# Side-chain replacements in a nanobody designed against a Toprim domain-containing protein

The target was a Toprim domain-containing protein from Candidatus Woesearchaeota.

Target sequence: MRKIQNIKMFYTQQELLELLNKIKEEDILIIVEGKKDKAALENFEIKNIKILNGKDIWNRCEEIAQNNEEVIILTDFDKKGKELYSKIAKNCEKLGIKVNKIYREQLQKHTKLSHIEGLKTYMENLE

Starting nanobody, numbered sequentially along the chain: DVQLQASGGGSVQAGGSLRLSCVASQNIRKFVFMGWYRQVPGSQRERVALIYGQVAIYAGSVEGRFTISRDNAKNSIYLQMNNLKPEDSAVYYCRAYSPRSYWGQGTQVTVSS

All structures and outcomes described here were computed, and none has been tested in the laboratory.

## Tyr52Leu and Tyr97Gly

The first variant combined Tyr52Leu in CDR2 with Tyr97Gly in CDR3, and predicted affinity fell sharply from that of the starting design, the initial reference. Tyr52 had lain against target Leu17, Asn21 and Phe44 and hydrogen-bonded to the Phe44 backbone. Tyr97 had both contacted and hydrogen-bonded to target Gln14 and Glu18. Neither new side chain could form such bonds, but with no reliable complex modelled, the loss could not be divided between them.

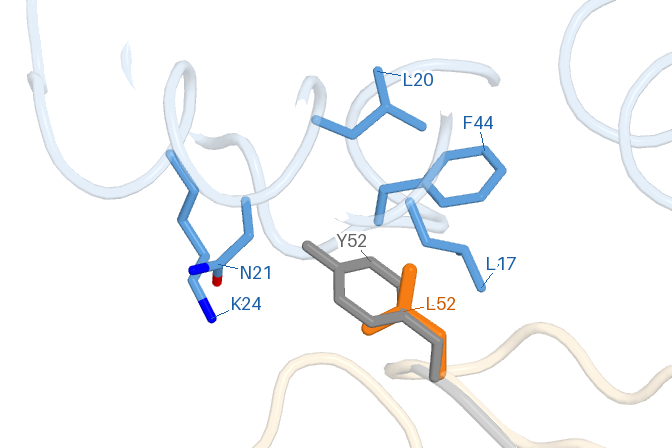
Tyr52Leu beside target Leu17, Leu20, Asn21, Lys24 and Phe44, with the old side chain in gray, the new one in orange and the target's residues in blue. Only one of the repeated predictions is pictured each time, with dashes for its possible hydrogen bonds; only those that persist from model to model count as bonds in the text.

## Val55Leu and Tyr97Trp

Val55Leu in CDR2, together with Tyr97Trp, left predicted binding essentially unchanged. Leucine kept valine's contacts with target Phe44 and Lys120 but not Asn43, while tryptophan rested on target Glu18 without tyrosine's hydrogen bonds. Elsewhere, binder Gln54 lost its backbone hydrogen bond to target Asn43, and binder Tyr52 gained a bond to target Asn21. These changes may have offset one another, and the reference was retained.

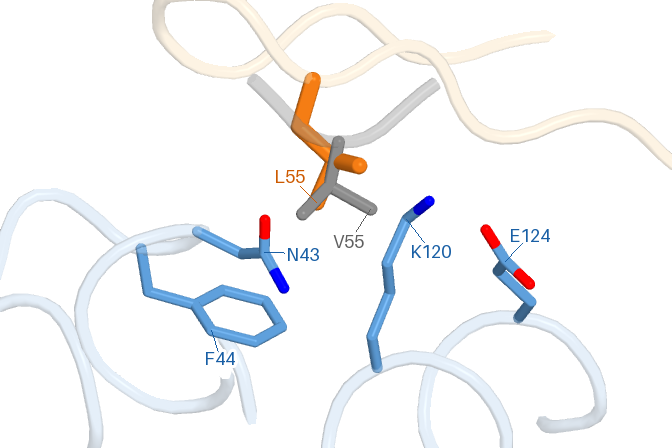
Val55Leu with target Asn43, Phe44, Lys120 and Glu124.

## Phe33Leu

With Phe33Leu alone, in CDR1, predicted binding was much weaker. The phenylalanine ring had sat against target Gln14 and Leu17, whereas the leucine variant could not be placed on the target with confidence. Since leucine is also hydrophobic, the result suggested that this site needed the breadth or flatness of a ring.

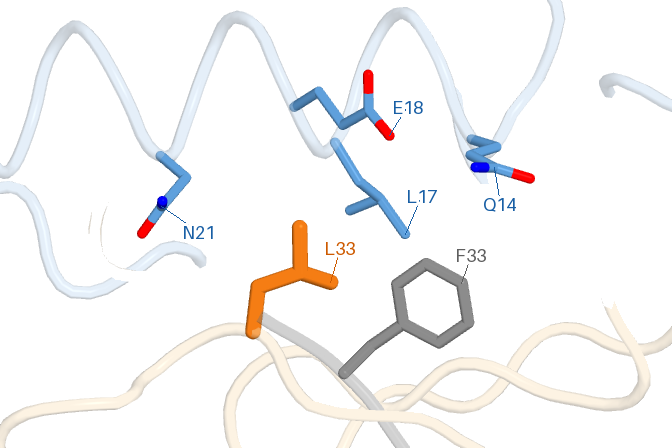
Phe33Leu with target Gln14, Leu17, Glu18 and Asn21.

## Tyr52Ile and Ala56Lys

Predicted affinity dropped steeply when Tyr52Ile was paired with Ala56Lys in CDR2. Isoleucine put a branched side chain where tyrosine had met target Leu17, Asn21 and Phe44. Ala56 had only grazed target Glu124, and although lysine could in principle pair with that acid, no dependable binding arrangement emerged. Either replacement could have been responsible.

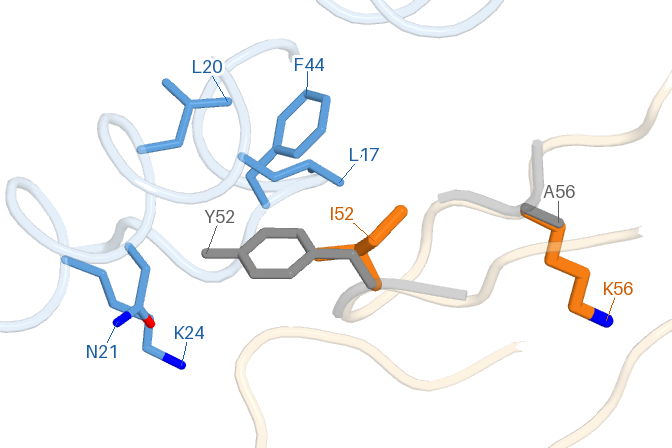
Tyr52Ile and Ala56Lys, with target Leu17, Leu20, Asn21, Lys24 and Phe44.

## Gln54Tyr and Tyr97Ser

The combination of Gln54Tyr in CDR2 and Tyr97Ser lowered predicted affinity, and the position of the nanobody became uncertain. Gln54 had bonded to target Asn43 backbone to backbone, an interaction that does not itself require glutamine. Serine kept a hydroxyl at position 97 but was probably too short to reach target Gln14 and Glu18 as tyrosine had, although its effect was not isolated.

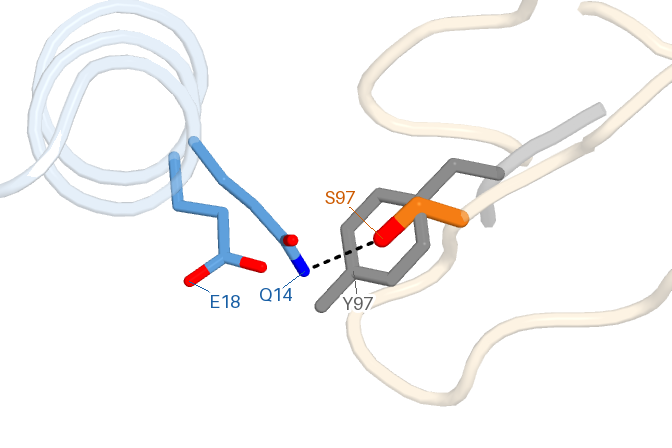
Tyr97Ser with target Gln14 and Glu18.

## Ala56Val and Tyr97Trp

Ala56Val with Tyr97Trp gave far weaker predicted binding and no trustworthy model of the complex. Tryptophan again displaced the tyrosine that bonded to target Gln14 and Glu18, but it had been tolerated alongside Val55Leu. Suspicion therefore fell on the bulkier valine, where alanine had only brushed target Glu124, or on this particular pairing.

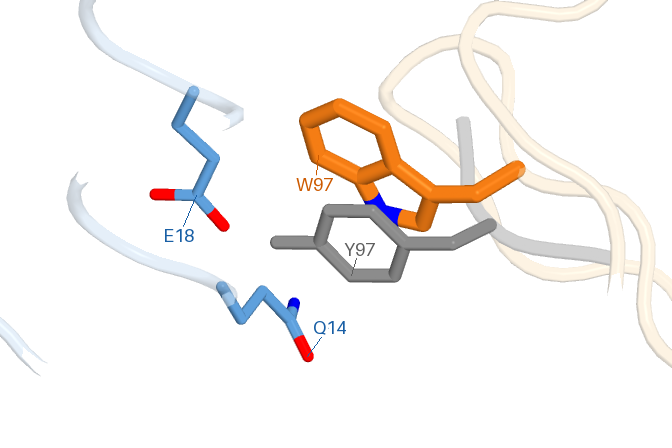
Tyr97Trp with target Gln14 and Glu18.

## Phe33Thr and Ala56Asn

A large fall in predicted affinity followed Phe33Thr and Ala56Asn, with the binding mode left unresolved. Threonine removed the ring that had covered target Gln14 and Leu17, and asparagine added polar bulk near target Glu124. The result agreed with the inferred need for a ring at position 33, though Ala56Asn may also have contributed.

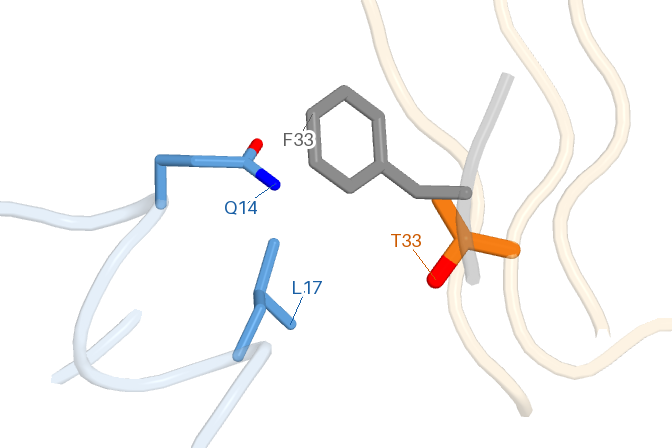
Phe33Thr with target Gln14 and Leu17.

## Tyr97Leu

Tyr97Leu on its own made predicted binding much weaker, and no convincing complex was obtained. Leucine offered neither an aromatic face nor a hydrogen-bonding group to target Gln14 and Glu18. Given that tryptophan had once been tolerated without those hydrogen bonds, the large ring was plausibly an important part of tyrosine's contribution.

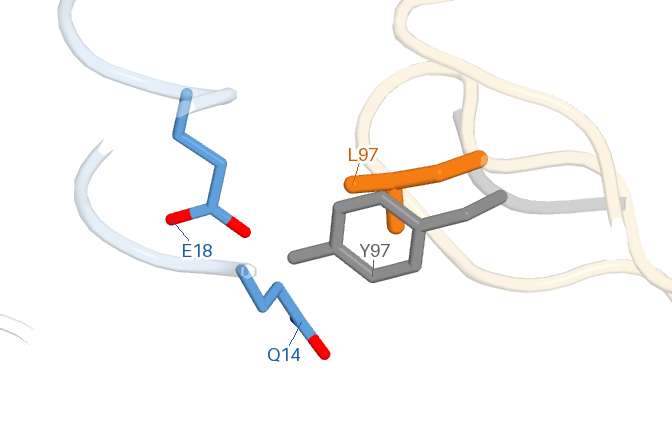
Tyr97Leu with target Gln14 and Glu18.

## Tyr52Trp and Gly53Leu

When Tyr52Trp and Gly53Leu were introduced together in CDR2, predicted affinity fell markedly. Tryptophan enlarged the ring facing target Leu17, Asn21 and Phe44, while leucine added a side chain where glycine had only skimmed target Asn43 and Glu45. Crowding or lost loop flexibility could have been the cause, but the modelled complex was too uncertain to show either.

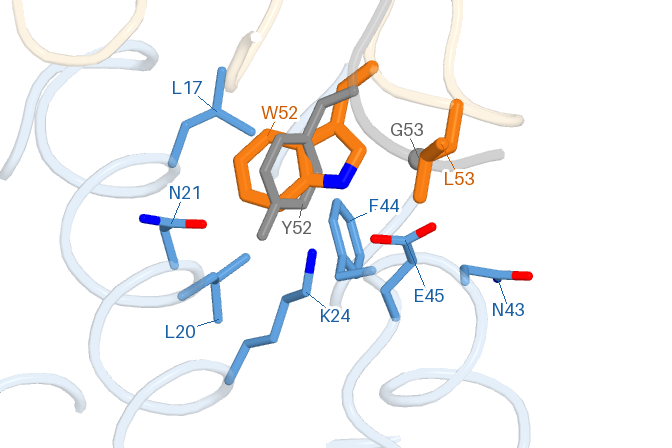
Tyr52Trp and Gly53Leu with target Leu17, Leu20, Asn21, Lys24, Asn43, Phe44 and Glu45.

## Arg95Gln

Predicted affinity held about level with Arg95Gln in CDR3. Arginine had hydrogen-bonded to target Gln14, whereas the shorter, neutral glutamine made no consistent contact. Binder Leu50 meanwhile gained contact with target Leu17. The arginine's bond thus appeared dispensable, and the starting design remained the reference.

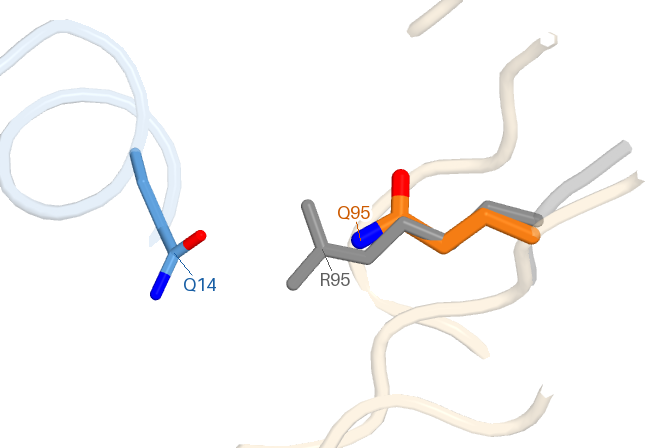
Arg95Gln with target Gln14.

## Tyr52Ser

The single replacement Tyr52Ser raised predicted affinity. Serine gave up tyrosine's extensive contacts and its bond to the target's Phe44 backbone, and only lightly touched target Leu17 and Asn43. Other binder residues, however, gained contacts: Arg29 formed a backbone hydrogen bond with target Lys24, Val32 met target Glu18, and Leu50 met target Leu17. Binder Arg95 lost its bond to target Gln14.

A small side chain may have let the neighbouring residues settle more closely against the target helix, something the bulkier leucine, isoleucine and tryptophan might not have allowed. This variant became the reference.

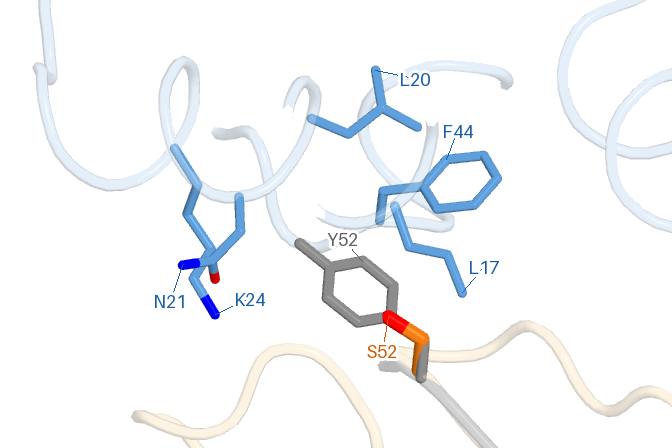
Tyr52Ser with target Leu17, Leu20, Asn21, Lys24 and Phe44.

## Val32Ile and Tyr58Ser

Adding Val32Ile in CDR1 and Tyr58Ser in CDR2 made predicted binding stronger than that of the new reference. Isoleucine met the same target residues as valine, Leu17, Glu18 and Asn21, and its extra carbon may have filled that surface better. Position 58 had no persistent target contact before or after, and binder Ile57 lost contact with target Gln13. The contacts did not establish the source of the gain, and both replacements were carried forward.

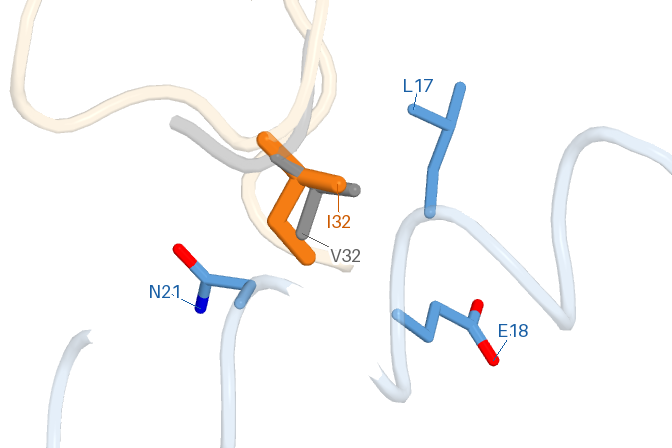
Val32Ile with target Leu17, Glu18 and Asn21.

## Phe33Tyr and Arg95Lys

Predicted affinity rose with Phe33Tyr and Arg95Lys. Tyrosine preserved the ring's contacts with target Gln14 and Leu17 and added a hydrogen bond to Gln14, whose amide is a natural partner for a hydroxyl. Lysine, like the arginine before it, made only glancing contact with that residue. The new bond was a plausible explanation, although neither replacement was tested alone. Both were incorporated into the reference.

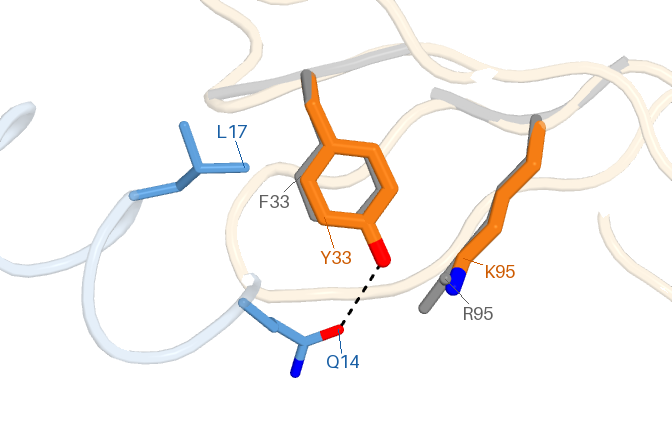
Phe33Tyr and Arg95Lys with target Gln14 and Leu17.

## Leu50Phe and Ile57Asp

Two CDR2 replacements, Leu50Phe and Ile57Asp, produced much weaker predicted binding and left no credible docked structure. Leu50 had rested on target Leu17, where a rigid ring may have fitted poorly. Ile57 had lain against target Met123 and Glu124, so aspartate would have put a negative charge beside a nonpolar side chain and another acid. Either could account for the loss.

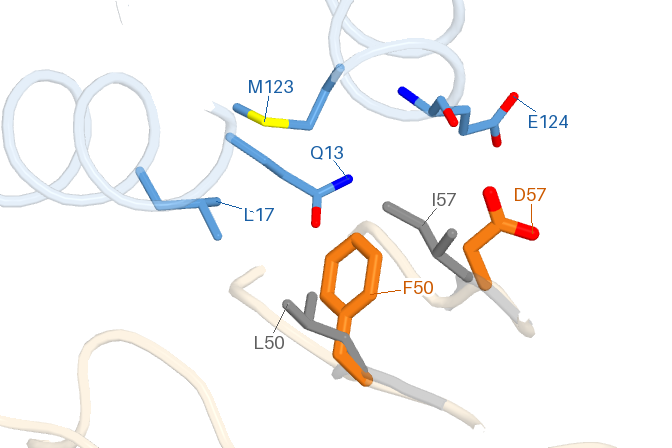
Ile57Asp and Leu50Phe, laid onto the reference's pose, with target Gln13, Leu17, Met123 and Glu124.

## Ile32Leu and Leu50Asn

Predicted affinity fell heavily with Ile32Leu and Leu50Asn, and the nanobody had no well-defined placement. Both original side chains had contacted target Leu17, with Ile32 also reaching target Glu18 and Asn21. Leucine shifted the branch point at position 32, and asparagine made position 50 polar. Together they probably disturbed the hydrophobic contact around Leu17.

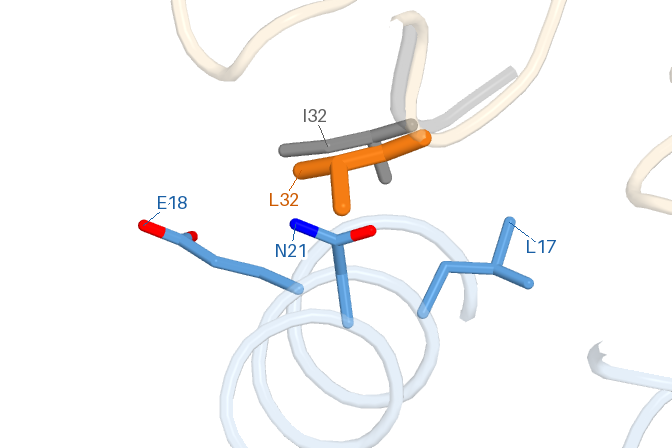
Ile32Leu with target Leu17, Glu18 and Asn21.

## Leu50Val and Gln54Lys

For Leu50Val with Gln54Lys, predicted binding was far weaker. Lysine retained both glutamine's backbone hydrogen bond and its close contact with target Asn43. The shorter valine, however, lost target Leu17 and only grazed target Gln13, while binder Ile57 regained contact with Gln13. The contacts pointed to position 50, though an effect of lysine's charge could not be excluded.

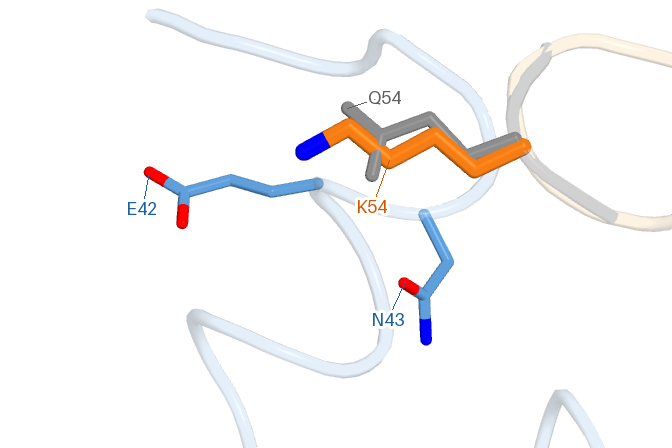
Gln54Lys with target Glu42 and Asn43.

## Leu50Val and Lys95Arg

Pairing Leu50Val with Lys95Arg also lowered predicted affinity greatly. Valine again exchanged contact with target Leu17 for a faint one with target Gln13, and binder Ile57 again met Gln13. The restored arginine remained as marginal to target Gln14 as lysine had been. The same pattern with two different partner replacements strengthened the inference that valine was too short for position 50.

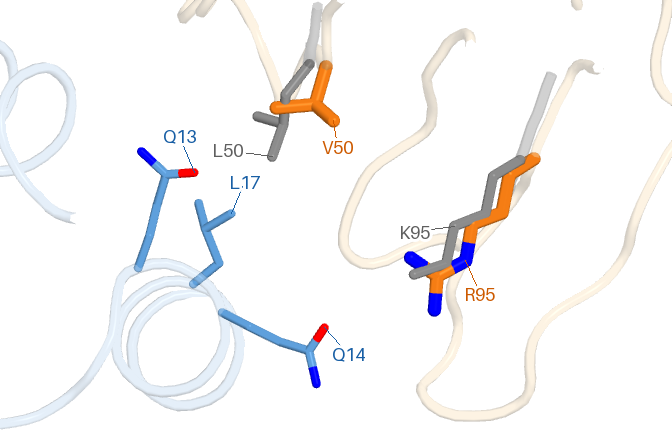
Leu50Val and Lys95Arg with target Gln13, Gln14 and Leu17.

## Ile57Leu

Ile57Leu alone weakened predicted binding. Isoleucine had contacted target Met123 and Glu124, whereas leucine kept only Glu124. Because the two side chains are isomers, the difference was probably one of shape, with branching close to the backbone better suited to meeting the methionine. The replacement was not kept.

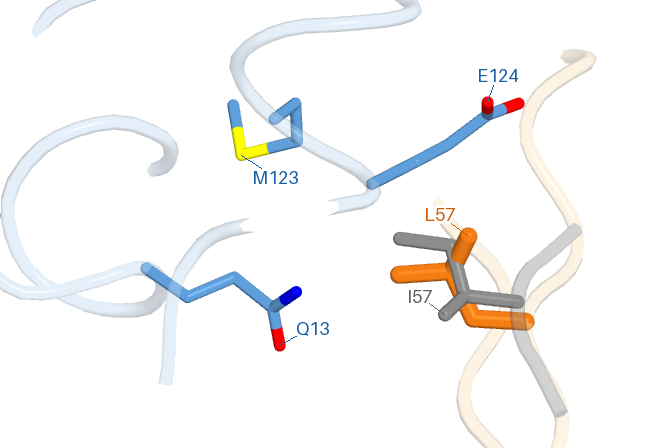
Ile57Leu with target Gln13, Met123 and Glu124.

## The resulting design

The best design overall was the reference established by Phe33Tyr and Arg95Lys, which also carried Val32Ile, Tyr52Ser and Tyr58Ser. Its predicted binding was far stronger than that of the starting nanobody, and its interface was modelled with confidence.

Its sequence: DVQLQASGGGSVQAGGSLRLSCVASQNIRKFIYMGWYRQVPGSQRERVALISGQVAISAGSVEGRFTISRDNAKNSIYLQMNNLKPEDSAVYYCKAYSPRSYWGQGTQVTVSS

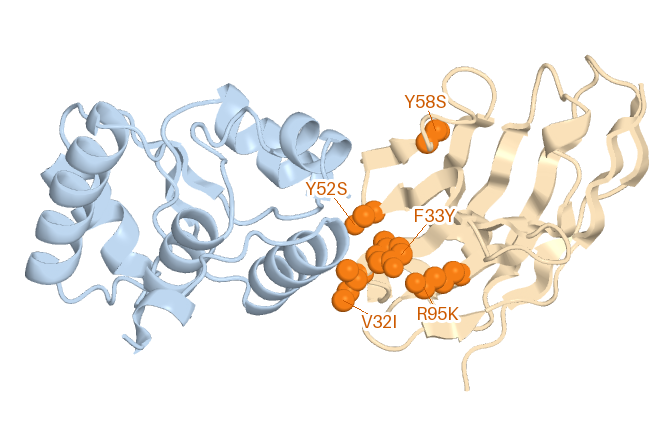
The whole final complex, with the target in pale blue, the binder in pale orange and the side chains that differ from the start as orange spheres.

## What the target wants from a binder

The predictions favored close coverage of the target helix bearing Gln14, Leu17, Glu18 and Asn21. Binder Ile32, Tyr33, Leu50 and Ser52 all met target Leu17 in the final model. The preferred set was a branched hydrophobic residue at 32, an aromatic ring at 33, leucine at 50 and a small residue at 52, where serine outperformed a tyrosine with more contacts of its own. Binder Tyr33 and Tyr97 suited the polar part of this surface, both hydrogen-bonding to target Gln14 and Tyr97 also to target Glu18.

Beside this core, the predictions favored isoleucine at binder position 57 against target Met123 and Glu124. Binder Val55 covered target Asn43, Phe44 and Lys120, and binder Gln54 held Asn43 through the backbone. In the framework, Arg47 hydrogen-bonded to target Gln13 and Arg70 formed a salt bridge with target Glu45, though neither arginine was varied. Binder position 95 appeared to contribute little directly.

The clearest things to avoid, each predicted to weaken binding on its own, were leucine in place of the rings at binder positions 33 and 97 and leucine in place of Ile57. With less certainty, because the replacements came in pairs, the predictions also disfavored shortening, enlarging or adding polarity to Leu50, introducing an acid at 57, and adding bulk at Gly53 or Ala56.